# Varying an antibody Fv against YigI

The starting design is an antibody Fv that sits mainly on loops of YigI, a medium/long-chain acyl-CoA thioesterase from Pseudomonadota. Every structure and outcome here is computed, not measured.

Target: MNEALNPPSLAEAVNAKGFTKAAGFRIVTVQPGYAEVALPRRDDLLQFFGHFHGGVITALADQAAGIAVTSQLPKGRIGVTVELKINFMEPARGAELVARAKTLKMSGSIGVATVEIFSKDGISETLCAFCTATMRGLDLPTEFR

Starting design: VH: QVQLQESGPGLVKPSETLSLTCTVSGFSVKDYELHWVRQAPGKGLEWLGVIATNGKTGYNTPFTSRLTISVDTSKNQFSLKLSSVTAADTAVYYCARSEQTAFDHWGQGTLVTVSS VL: EIVLTQSPDFQSVTPKEKVTITCRASQSVGENLHWYQQKPDQSPKLLIKHAYELESGIPSRFSGSGSGTDFTLTINSLEAEDAATYYCQQGVSVPYTFGQGTKLEIK

Backbone model:
Amino acid sequence: MNEALNPPSLAEAVNAKGFTKAAGFRIVTVQPGYAEVALPRRDDLLQFFGHFHGGVITALADQAAGIAVTSQLPKGRIGVTVELKINFMEPARGAELVARAKTLKMSGSIGVATVEIFSKDGISETLCAFCTATMRGLDLPTEFR
Amino acid sequence: QVQLQESGPGLVKPSETLSLTCTVSGFSVKDYELHWVRQAPGKGLEWLGVIATNGKTGYNTPFTSRLTISVDTSKNQFSLKLSSVTAADTAVYYCARSEQTAFDHWGQGTLVTVSS
Amino acid sequence: EIVLTQSPDFQSVTPKEKVTITCRASQSVGENLHWYQQKPDQSPKLLIKHAYELESGIPSRFSGSGSGTDFTLTINSLEAEDAATYYCQQGVSVPYTFGQGTKLEIK
Repeated sequence: MNEALNPPSLAEAVNAKGFTKAAGFRIVTVQPGYAEVALPRRDDLLQFFGHFHGGVITALADQAAGIAVTSQLPKGRIGVTVELKINFMEPARGAELVARAKTLKMSGSIGVATVEIFSKDGISETLCAFCTATMRGLDLPTEFR
Repeated sequence: QVQLQESGPGLVKPSETLSLTCTVSGFSVKDYELHWVRQAPGKGLEWLGVIATNGKTGYNTPFTSRLTISVDTSKNQFSLKLSSVTAADTAVYYCARSEQTAFDHWGQGTLVTVSS
Repeated sequence: EIVLTQSPDFQSVTPKEKVTITCRASQSVGENLHWYQQKPDQSPKLLIKHAYELESGIPSRFSGSGSGTDFTLTINSLEAEDAATYYCQQGVSVPYTFGQGTKLEIK
């Protein structure tokens, strides 16, 4: 008997607290095995000559991967990052970042996801980074269930 | 040095197509997102649409069936066609470019009147 | 669609006074909010980009602030030439939108 999967509302609740709230990550879409997360440009997210900082891109990728994998875990469990590798391919000079994460495989409590990160300027998107992530499911603390 | 200039007929009959051209200098149309914005007499600014550097377009919802924006890289121009016009389309029409979504340069505007 | 609401719609002001205009977005635009000045029979002119970045050639009496949904344009010592209509604009998502405008006149 399969347990119910996490609802999209869990991702919203987690995103609304702590670092992700302070960073301004906005969840665009959560579906089973898929997440899209956006981050509008701010001066404090930029490296010294005005592109999105690589650490910011990495944080967005990590959040999107975590949401994607968590959406395929049983209710009451959350994905935490075990390993993340990111390649920066183009400068992120747009007005917004968009991370699109897809769960590639779930094997018990282990999930593997890919994340494509786009620099969006107006209606134009440029693939600026690619990420692979390994996530591990853990029990949420009782007060969040 | 960066300049944009609208041109086209100032009077268009109802049900016909409004056609405008924006001629630019000081930059290439292939390098920037390019916009059309209009302003009815005594009213505020209304964004019409954009053409991106890769030719993708985005249009404001009321205009999706009537509006076409296109670019001619060889002439360093971009154009607007608005079909089936009515008196409600009477406005000053501006072309503009954007960088990181800010409209940093505008044409001087051209008044188009829709009248029998 | 992101609706931008400016306040006030109209303000009659004395030269040398400080003027504040606000723009409120119906949803967060981050810092992707720009300000324009439009004088009668002229095209709009970019003043402030990305909430607070002063455009080249714009006098330092103009400044912008805010993030998310609430933004302010400030003119620290109004000059007669600043009589104009002011617009905010978001560039986060299509359709791009402008505020309804704030008209400043000299008393």

Numbering is sequential along each chain, and residues without a chain label are the target's. The heavy chain holds the loop from Asp121 to Ser124 and reaches Arg93, while the light chain meets Arg42 and Asp43.

## Heavy-chain glutamate 33 to leucine, lysine 56 to proline, glutamine 100 to tyrosine; light-chain glutamate 31 to methionine

Problem: The original residues contact Gly122–Ser124, Ile123, Arg93/Asp121 and Arg42/Asp43, respectively. Is the binder improved by these edits?

Solution: It appears not; predicted binding worsens. No reliable pose emerges to show which edit is responsible.

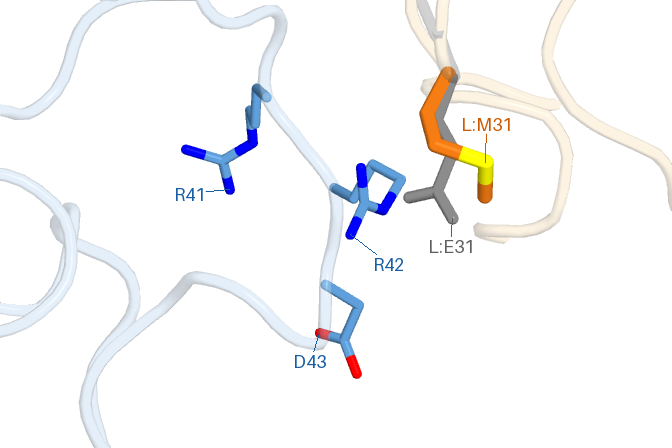
Light-chain glutamate 31 to methionine, overlaid on the earlier pose near Arg41–Asp43, with the old side chain gray, the new orange and target residues blue. Here and below, any dashes link polar atoms that lie close in one sampled model; the description keeps to bonds found in a majority of the models.

## Heavy-chain glutamate 33 to leucine, lysine 56 to tyrosine; light-chain asparagine 32 to isoleucine, tyrosine 52 to lysine

Problem: Both heavy-chain residues contact Ile123, light-chain Asn32 grazes Ala95, and light-chain Tyr52 hydrogen-bonds to Asp43's backbone. What happens to target engagement?

Solution: Weaker engagement is predicted. The pose is uncertain, but leucine cannot make glutamate's side-chain hydrogen bonds, which may contribute.

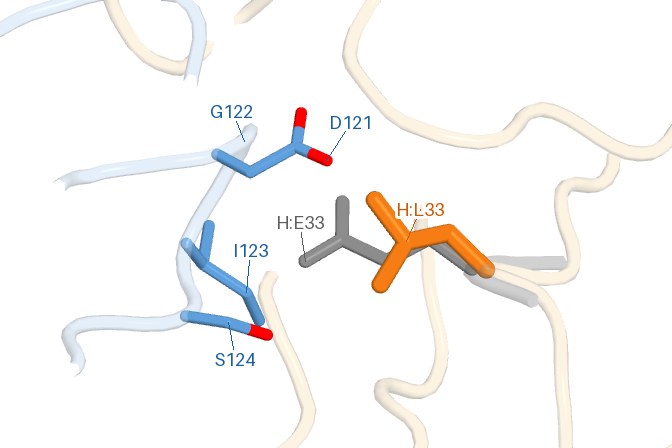
Heavy-chain glutamate 33 to leucine, overlaid on the earlier pose near Asp121–Ser124.

## Heavy-chain glycine 58 to alanine; light-chain glutamate 53 to asparagine

Problem: The glycine grazes Ile123, and the glutamate lies near Asp43. Do these edits strengthen or weaken the complex?

Solution: They strengthen it in the prediction and are carried forward. Alanine's methyl group rests against Ile123, and neutral asparagine removes a like-charge pairing. Either could help.

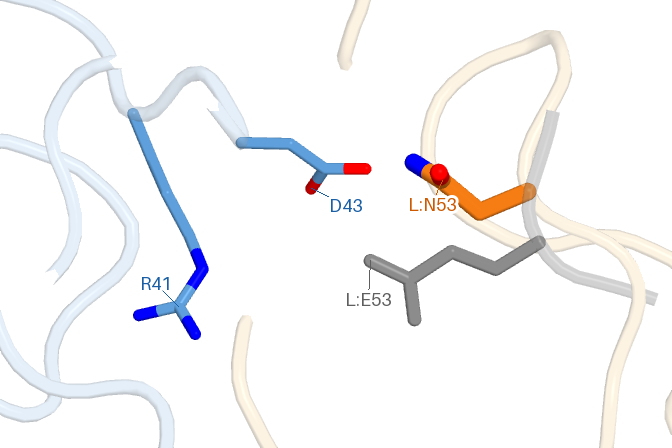
Light-chain glutamate 53 to asparagine, with Arg41 and Asp43.

## Heavy-chain alanine 52 to glycine; light-chain asparagine 32 to phenylalanine

Problem: The alanine rests against Ile123, and the asparagine skims Ala95. Is binding enhanced?

Solution: Yes, predicted binding is enhanced, and both edits are kept. Phenylalanine packs against Ala95. Glycine may make room for heavy-chain Thr53, which gains packing and a hydrogen bond with Ser124, although heavy-chain positions 52 and 56 loosen from Ile123.

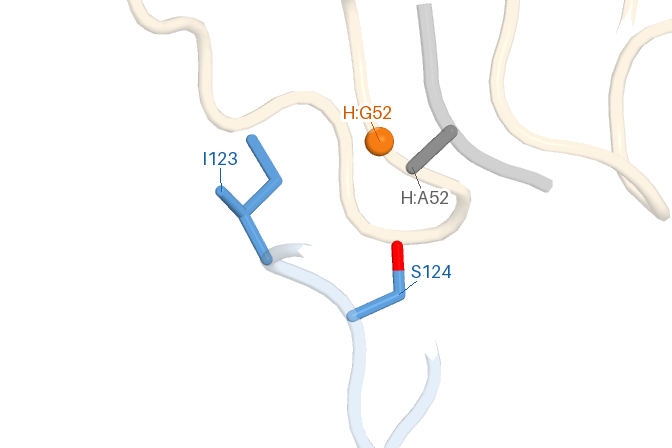
Heavy-chain alanine 52 to glycine, with Ile123 and Ser124.

## Heavy-chain glycine 52 to valine, threonine 53 to asparagine

Problem: The glycine brushes Ile123 and Ser124, and the threonine hydrogen-bonds to Ser124. Does this candidate improve on the best design so far?

Solution: It appears not; predicted binding worsens greatly, with no dependable pose. Branched valine may crowd the loop, or asparagine may fit Ser124 poorly.

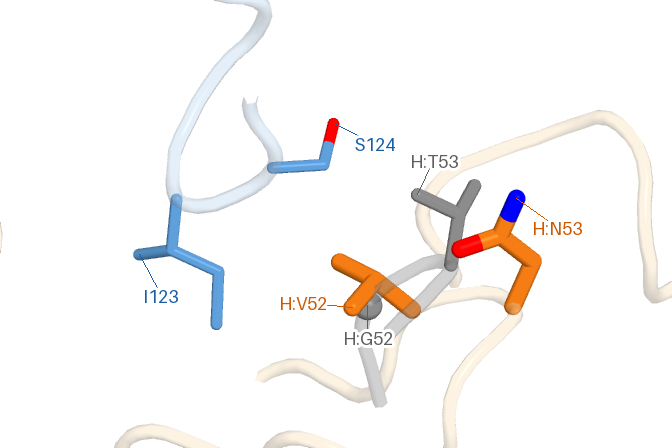
Heavy-chain glycine 52 to valine and threonine 53 to asparagine, with Ile123 and Ser124.

## Heavy-chain glutamate 33 to aspartate; light-chain asparagine 53 to glutamate

Problem: Heavy-chain Glu33 lies along Gly122–Ser124, hydrogen-bonding to Ile123 and Ser124; the asparagine grazes Asp43. Predict the consequence for engagement.

Solution: Engagement is expected to weaken. Aspartate, probably too short, loses the packing and the bond to Ser124's backbone. The new glutamate finds no stable partner.

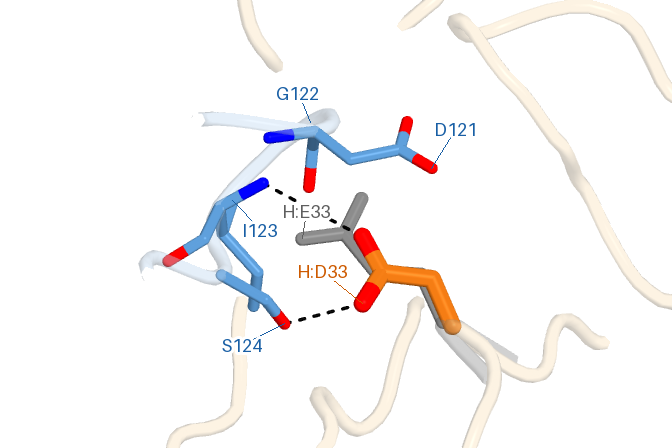
Heavy-chain glutamate 33 to aspartate, with Asp121–Ser124.

## Heavy-chain glutamate 33 to arginine, lysine 56 to proline

Problem: The glutamate grips Gly122–Ser124, and the lysine skims Ile123. Is the complex strengthened or weakened?

Solution: The modelled complex is greatly weakened and its pose unresolved. Arginine's side chain cannot accept glutamate's hydrogen bonds, and proline may distort its own loop.

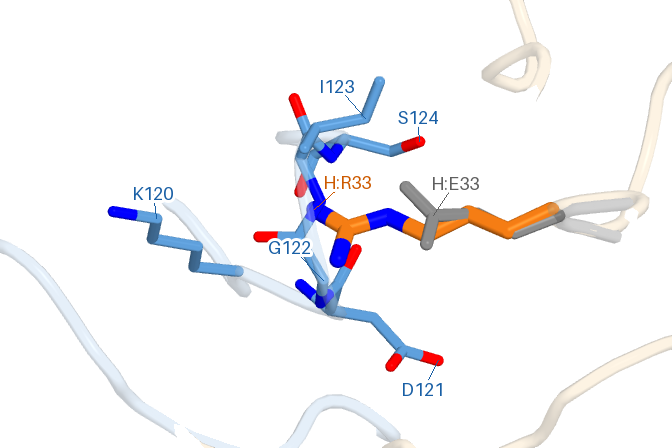
Heavy-chain glutamate 33 to arginine, overlaid on the earlier pose near Lys120–Ser124.

## Light-chain glutamate 31 to aspartate, tyrosine 96 to phenylalanine

Problem: The glutamate brushes Arg41, the tyrosine Gly122 and Ile123. Is binding enhanced?

Solution: No, predicted binding is diminished. Aspartate makes no lasting contact, and phenylalanine grazes only Gly122. The cost may be partly indirect, since heavy-chain Thr53 loses a hydrogen bond to Ser124.

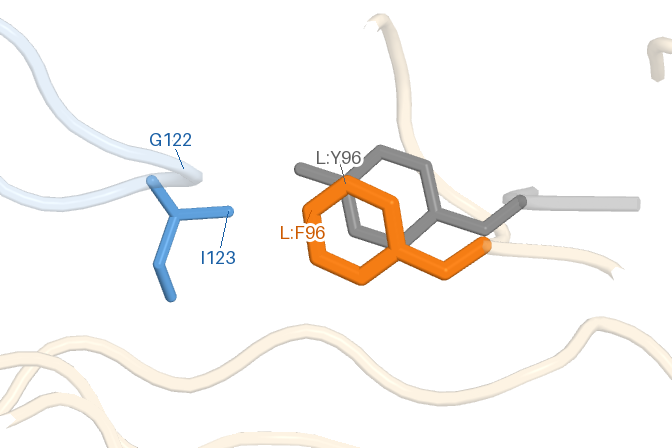
Light-chain tyrosine 96 to phenylalanine, with Gly122 and Ile123.

## Heavy-chain lysine 56 to leucine; light-chain phenylalanine 32 to valine

Problem: The lysine skims Ile123, and the phenylalanine lies against Ala95. Is the binder improved?

Solution: It appears not; computed binding worsens. Leucine still skims Ile123, but valine seems too small to reach Ala95.

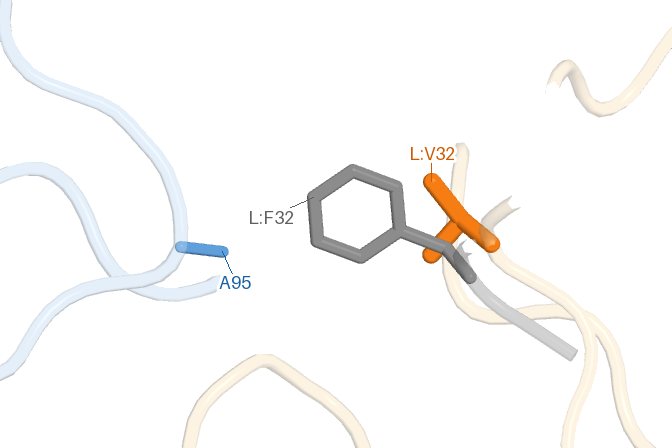
Light-chain phenylalanine 32 to valine, with Ala95.

## Heavy-chain glutamate 33 to aspartate, glutamate 99 to aspartate, glutamine 100 to leucine; light-chain asparagine 53 to glutamate

Problem: In order, the old residues grip Gly122–Ser124, brush Arg93/Asp121, contact Arg41/Arg93–Ala95/Asp121, and graze Asp43. Predict the consequence for engagement.

Solution: Weaker engagement is expected. Heavy-chain Asp33 again holds less of the loop, and heavy-chain Asp99 sits near like-charged Asp121. Both plausibly hurt.

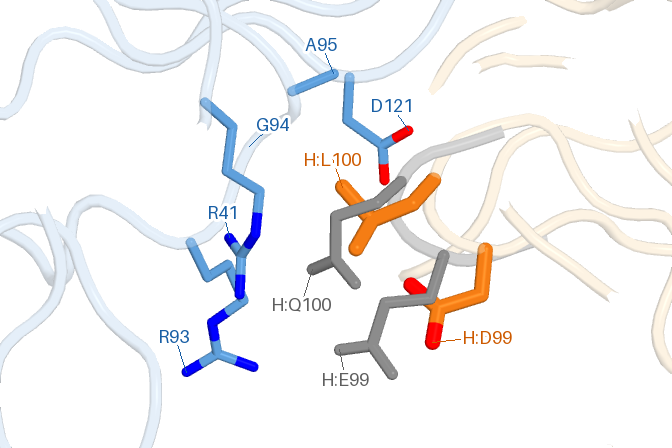
Heavy-chain glutamine 100 to leucine and glutamate 99 to aspartate, with Arg93–Ala95 and Asp121.

## Heavy-chain glutamine 100 to leucine; light-chain valine 94 to alanine

Problem: The glutamine hydrogen-bonds to Arg93 and Asp121, and the valine brushes Ile123. Do these edits strengthen or weaken the complex?

Solution: Neither; predicted binding is about the same, and the edits are not kept. Leucine loses the Arg93 bond but retains Gly94/Ala95 packing and its backbone bond to Asp121, which may suffice.

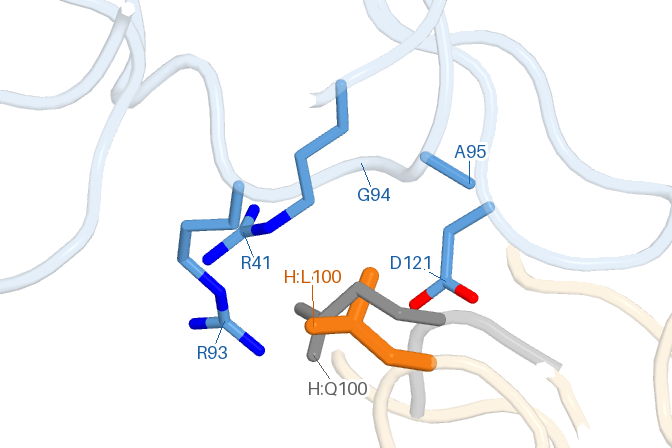
Heavy-chain glutamine 100 to leucine, with Arg93–Ala95 and Asp121.

## Heavy-chain glutamine 100 to serine; light-chain asparagine 53 to aspartate

Problem: The glutamine lies against Arg41 and Arg93–Ala95, and the asparagine grazes Asp43. Is binding enhanced?

Solution: No, modelled binding is diminished. Serine keeps the hydrogen bonds but loses the packing, while aspartate probably repels Asp43.

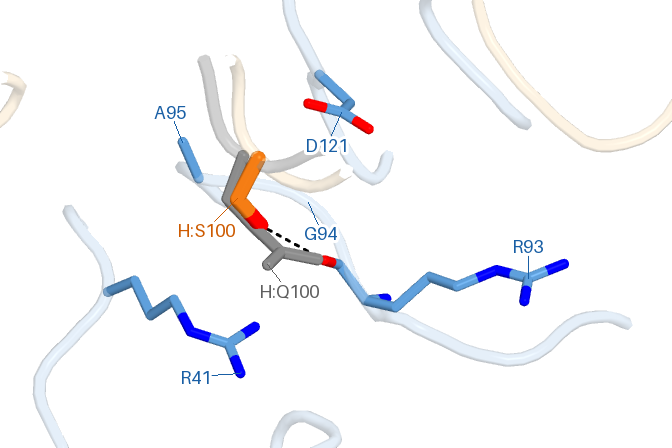
Heavy-chain glutamine 100 to serine, with Arg41, Arg93–Ala95 and Asp121.

## Heavy-chain lysine 56 to phenylalanine, glutamate 99 to tyrosine; light-chain glycine 30 to tyrosine, phenylalanine 32 to leucine

Problem: The lysine skims Ile123, the glutamate brushes Arg93/Asp121, the glycine lacks stable contacts, and light-chain Phe32 rests on Ala95. Is the binder improved?

Solution: It appears so, by a large predicted margin, and all the edits are kept. Light-chain Tyr30 hydrogen-bonds to Arg26 and packs against Pro40, while the other new residues touch only lightly. The wider footprint is a likely reason, though no candidate isolates it.

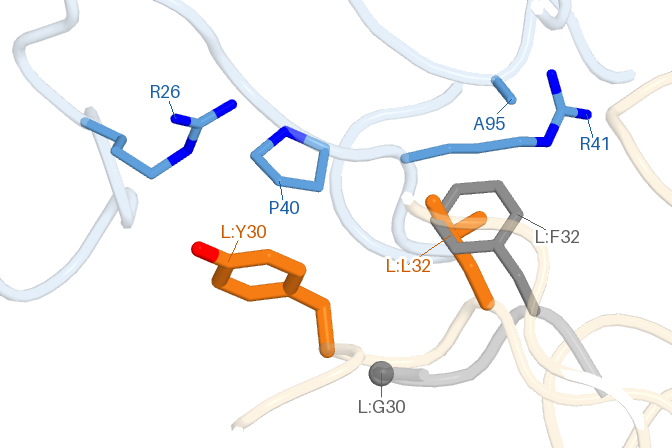
Light-chain glycine 30 to tyrosine and phenylalanine 32 to leucine, with Arg26, Pro40 and Ala95.

## Heavy-chain glutamine 100 to glutamate; light-chain tyrosine 52 to aspartate

Problem: The glutamine bonds to Arg93 and Asp121, and the tyrosine leans on Asp43. Predict the consequence for engagement.

Solution: Far weaker engagement is predicted, despite glutamate's new salt bridge with Arg41. Trading aromatic packing for a negative charge beside Asp43 probably outweighs it.

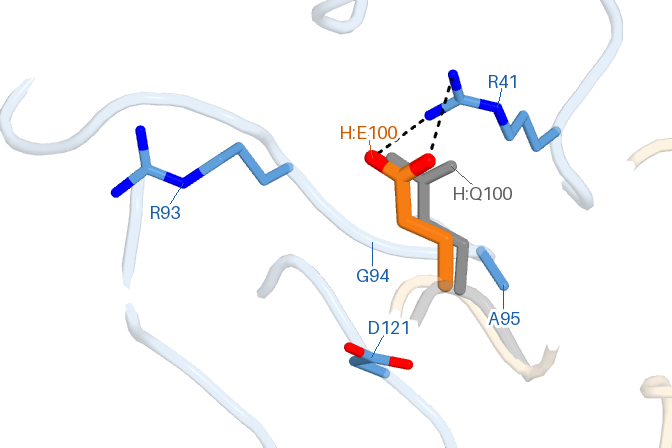
Heavy-chain glutamine 100 to glutamate, with Arg41, Arg93–Ala95 and Asp121.

## Heavy-chain valine 50 to isoleucine, glycine 52 to tryptophan, glutamine 100 to tyrosine; light-chain leucine 32 to glutamate

Problem: The valine and glycine border Ile123, the glutamine bonds to Arg93/Asp121, and the leucine brushes Arg41/Ala95. Is the complex strengthened or weakened?

Solution: It is predicted to weaken greatly. No trustworthy pose explains why, though added bulk may crowd the interface.

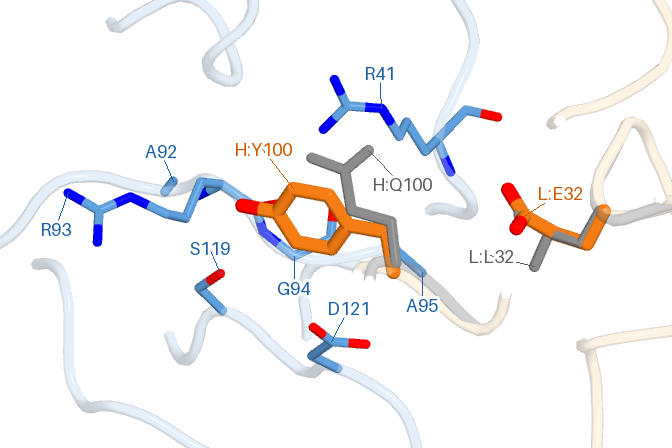
Heavy-chain glutamine 100 to tyrosine and light-chain leucine 32 to glutamate, overlaid on the earlier pose near Arg41 and Ala92–Ala95.

## Heavy-chain glutamine 100 to leucine, threonine 101 to glycine

Problem: Both backbones hydrogen-bond to Asp121, and the glutamine also bonds to Arg93. Is binding enhanced?

Solution: No, predicted binding is greatly diminished. Both Asp121 bonds persist, so the contacts explain little. Since an earlier candidate tolerates this leucine, flexibility from glycine is the likelier cause.

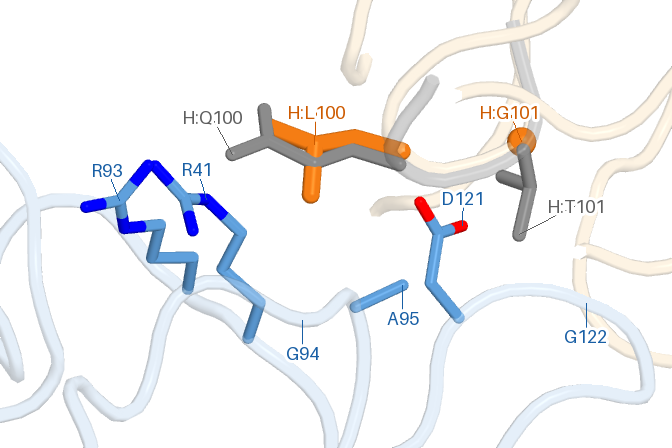
Heavy-chain glutamine 100 to leucine and threonine 101 to glycine, with Arg93–Ala95 and Asp121.

## What this target wants

The best design overall is the candidate that introduces light-chain Tyr30, predicted to bind far better than the start.

Final design: VH: QVQLQESGPGLVKPSETLSLTCTVSGFSVKDYELHWVRQAPGKGLEWLGVIGTNGFTAYNTPFTSRLTISVDTSKNQFSLKLSSVTAADTAVYYCARSYQTAFDHWGQGTLVTVSS VL: EIVLTQSPDFQSVTPKEKVTITCRASQSVYELLHWYQQKPDQSPKLLIKHAYNLESGIPSRFSGSGSGTDFTLTINSLEAEDAATYYCQQGVSVPYTFGQGTKLEIK

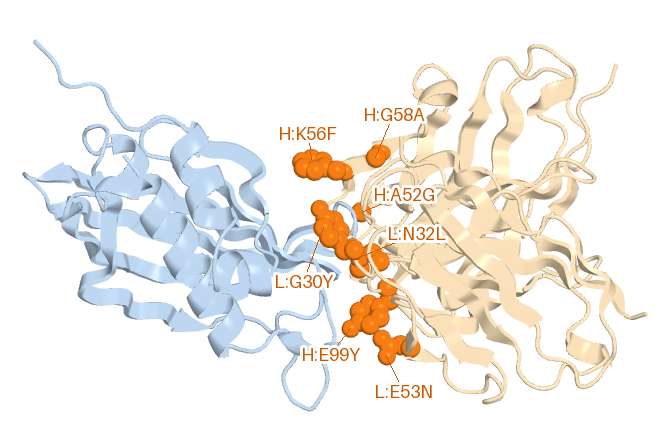
The final complex, with the target pale blue, the binder pale orange and side chains that differ from the start as orange spheres.

The predictions favor a close fit around Asp121–Ser124. Heavy-chain Glu33 and Thr53 supply hydrogen bonds, compact heavy-chain Val50 and Ala58 pack against Ile123, and heavy-chain Gly52 seems to leave room. Heavy-chain Gln100 and Thr101 hold Asp121 through their backbones.

They also favor light-chain Tyr30 reaching Arg26 and Pro40, light-chain Glu31 against Arg42, a sizeable hydrophobic residue at light-chain position 32, and uncharged light-chain Tyr52 and Asn53 beside Asp43.

Although every candidate combines edits, the predictions argue against acids near Asp43, replacing heavy-chain Glu33, bulk at heavy-chain position 52 and glycine at heavy-chain position 101.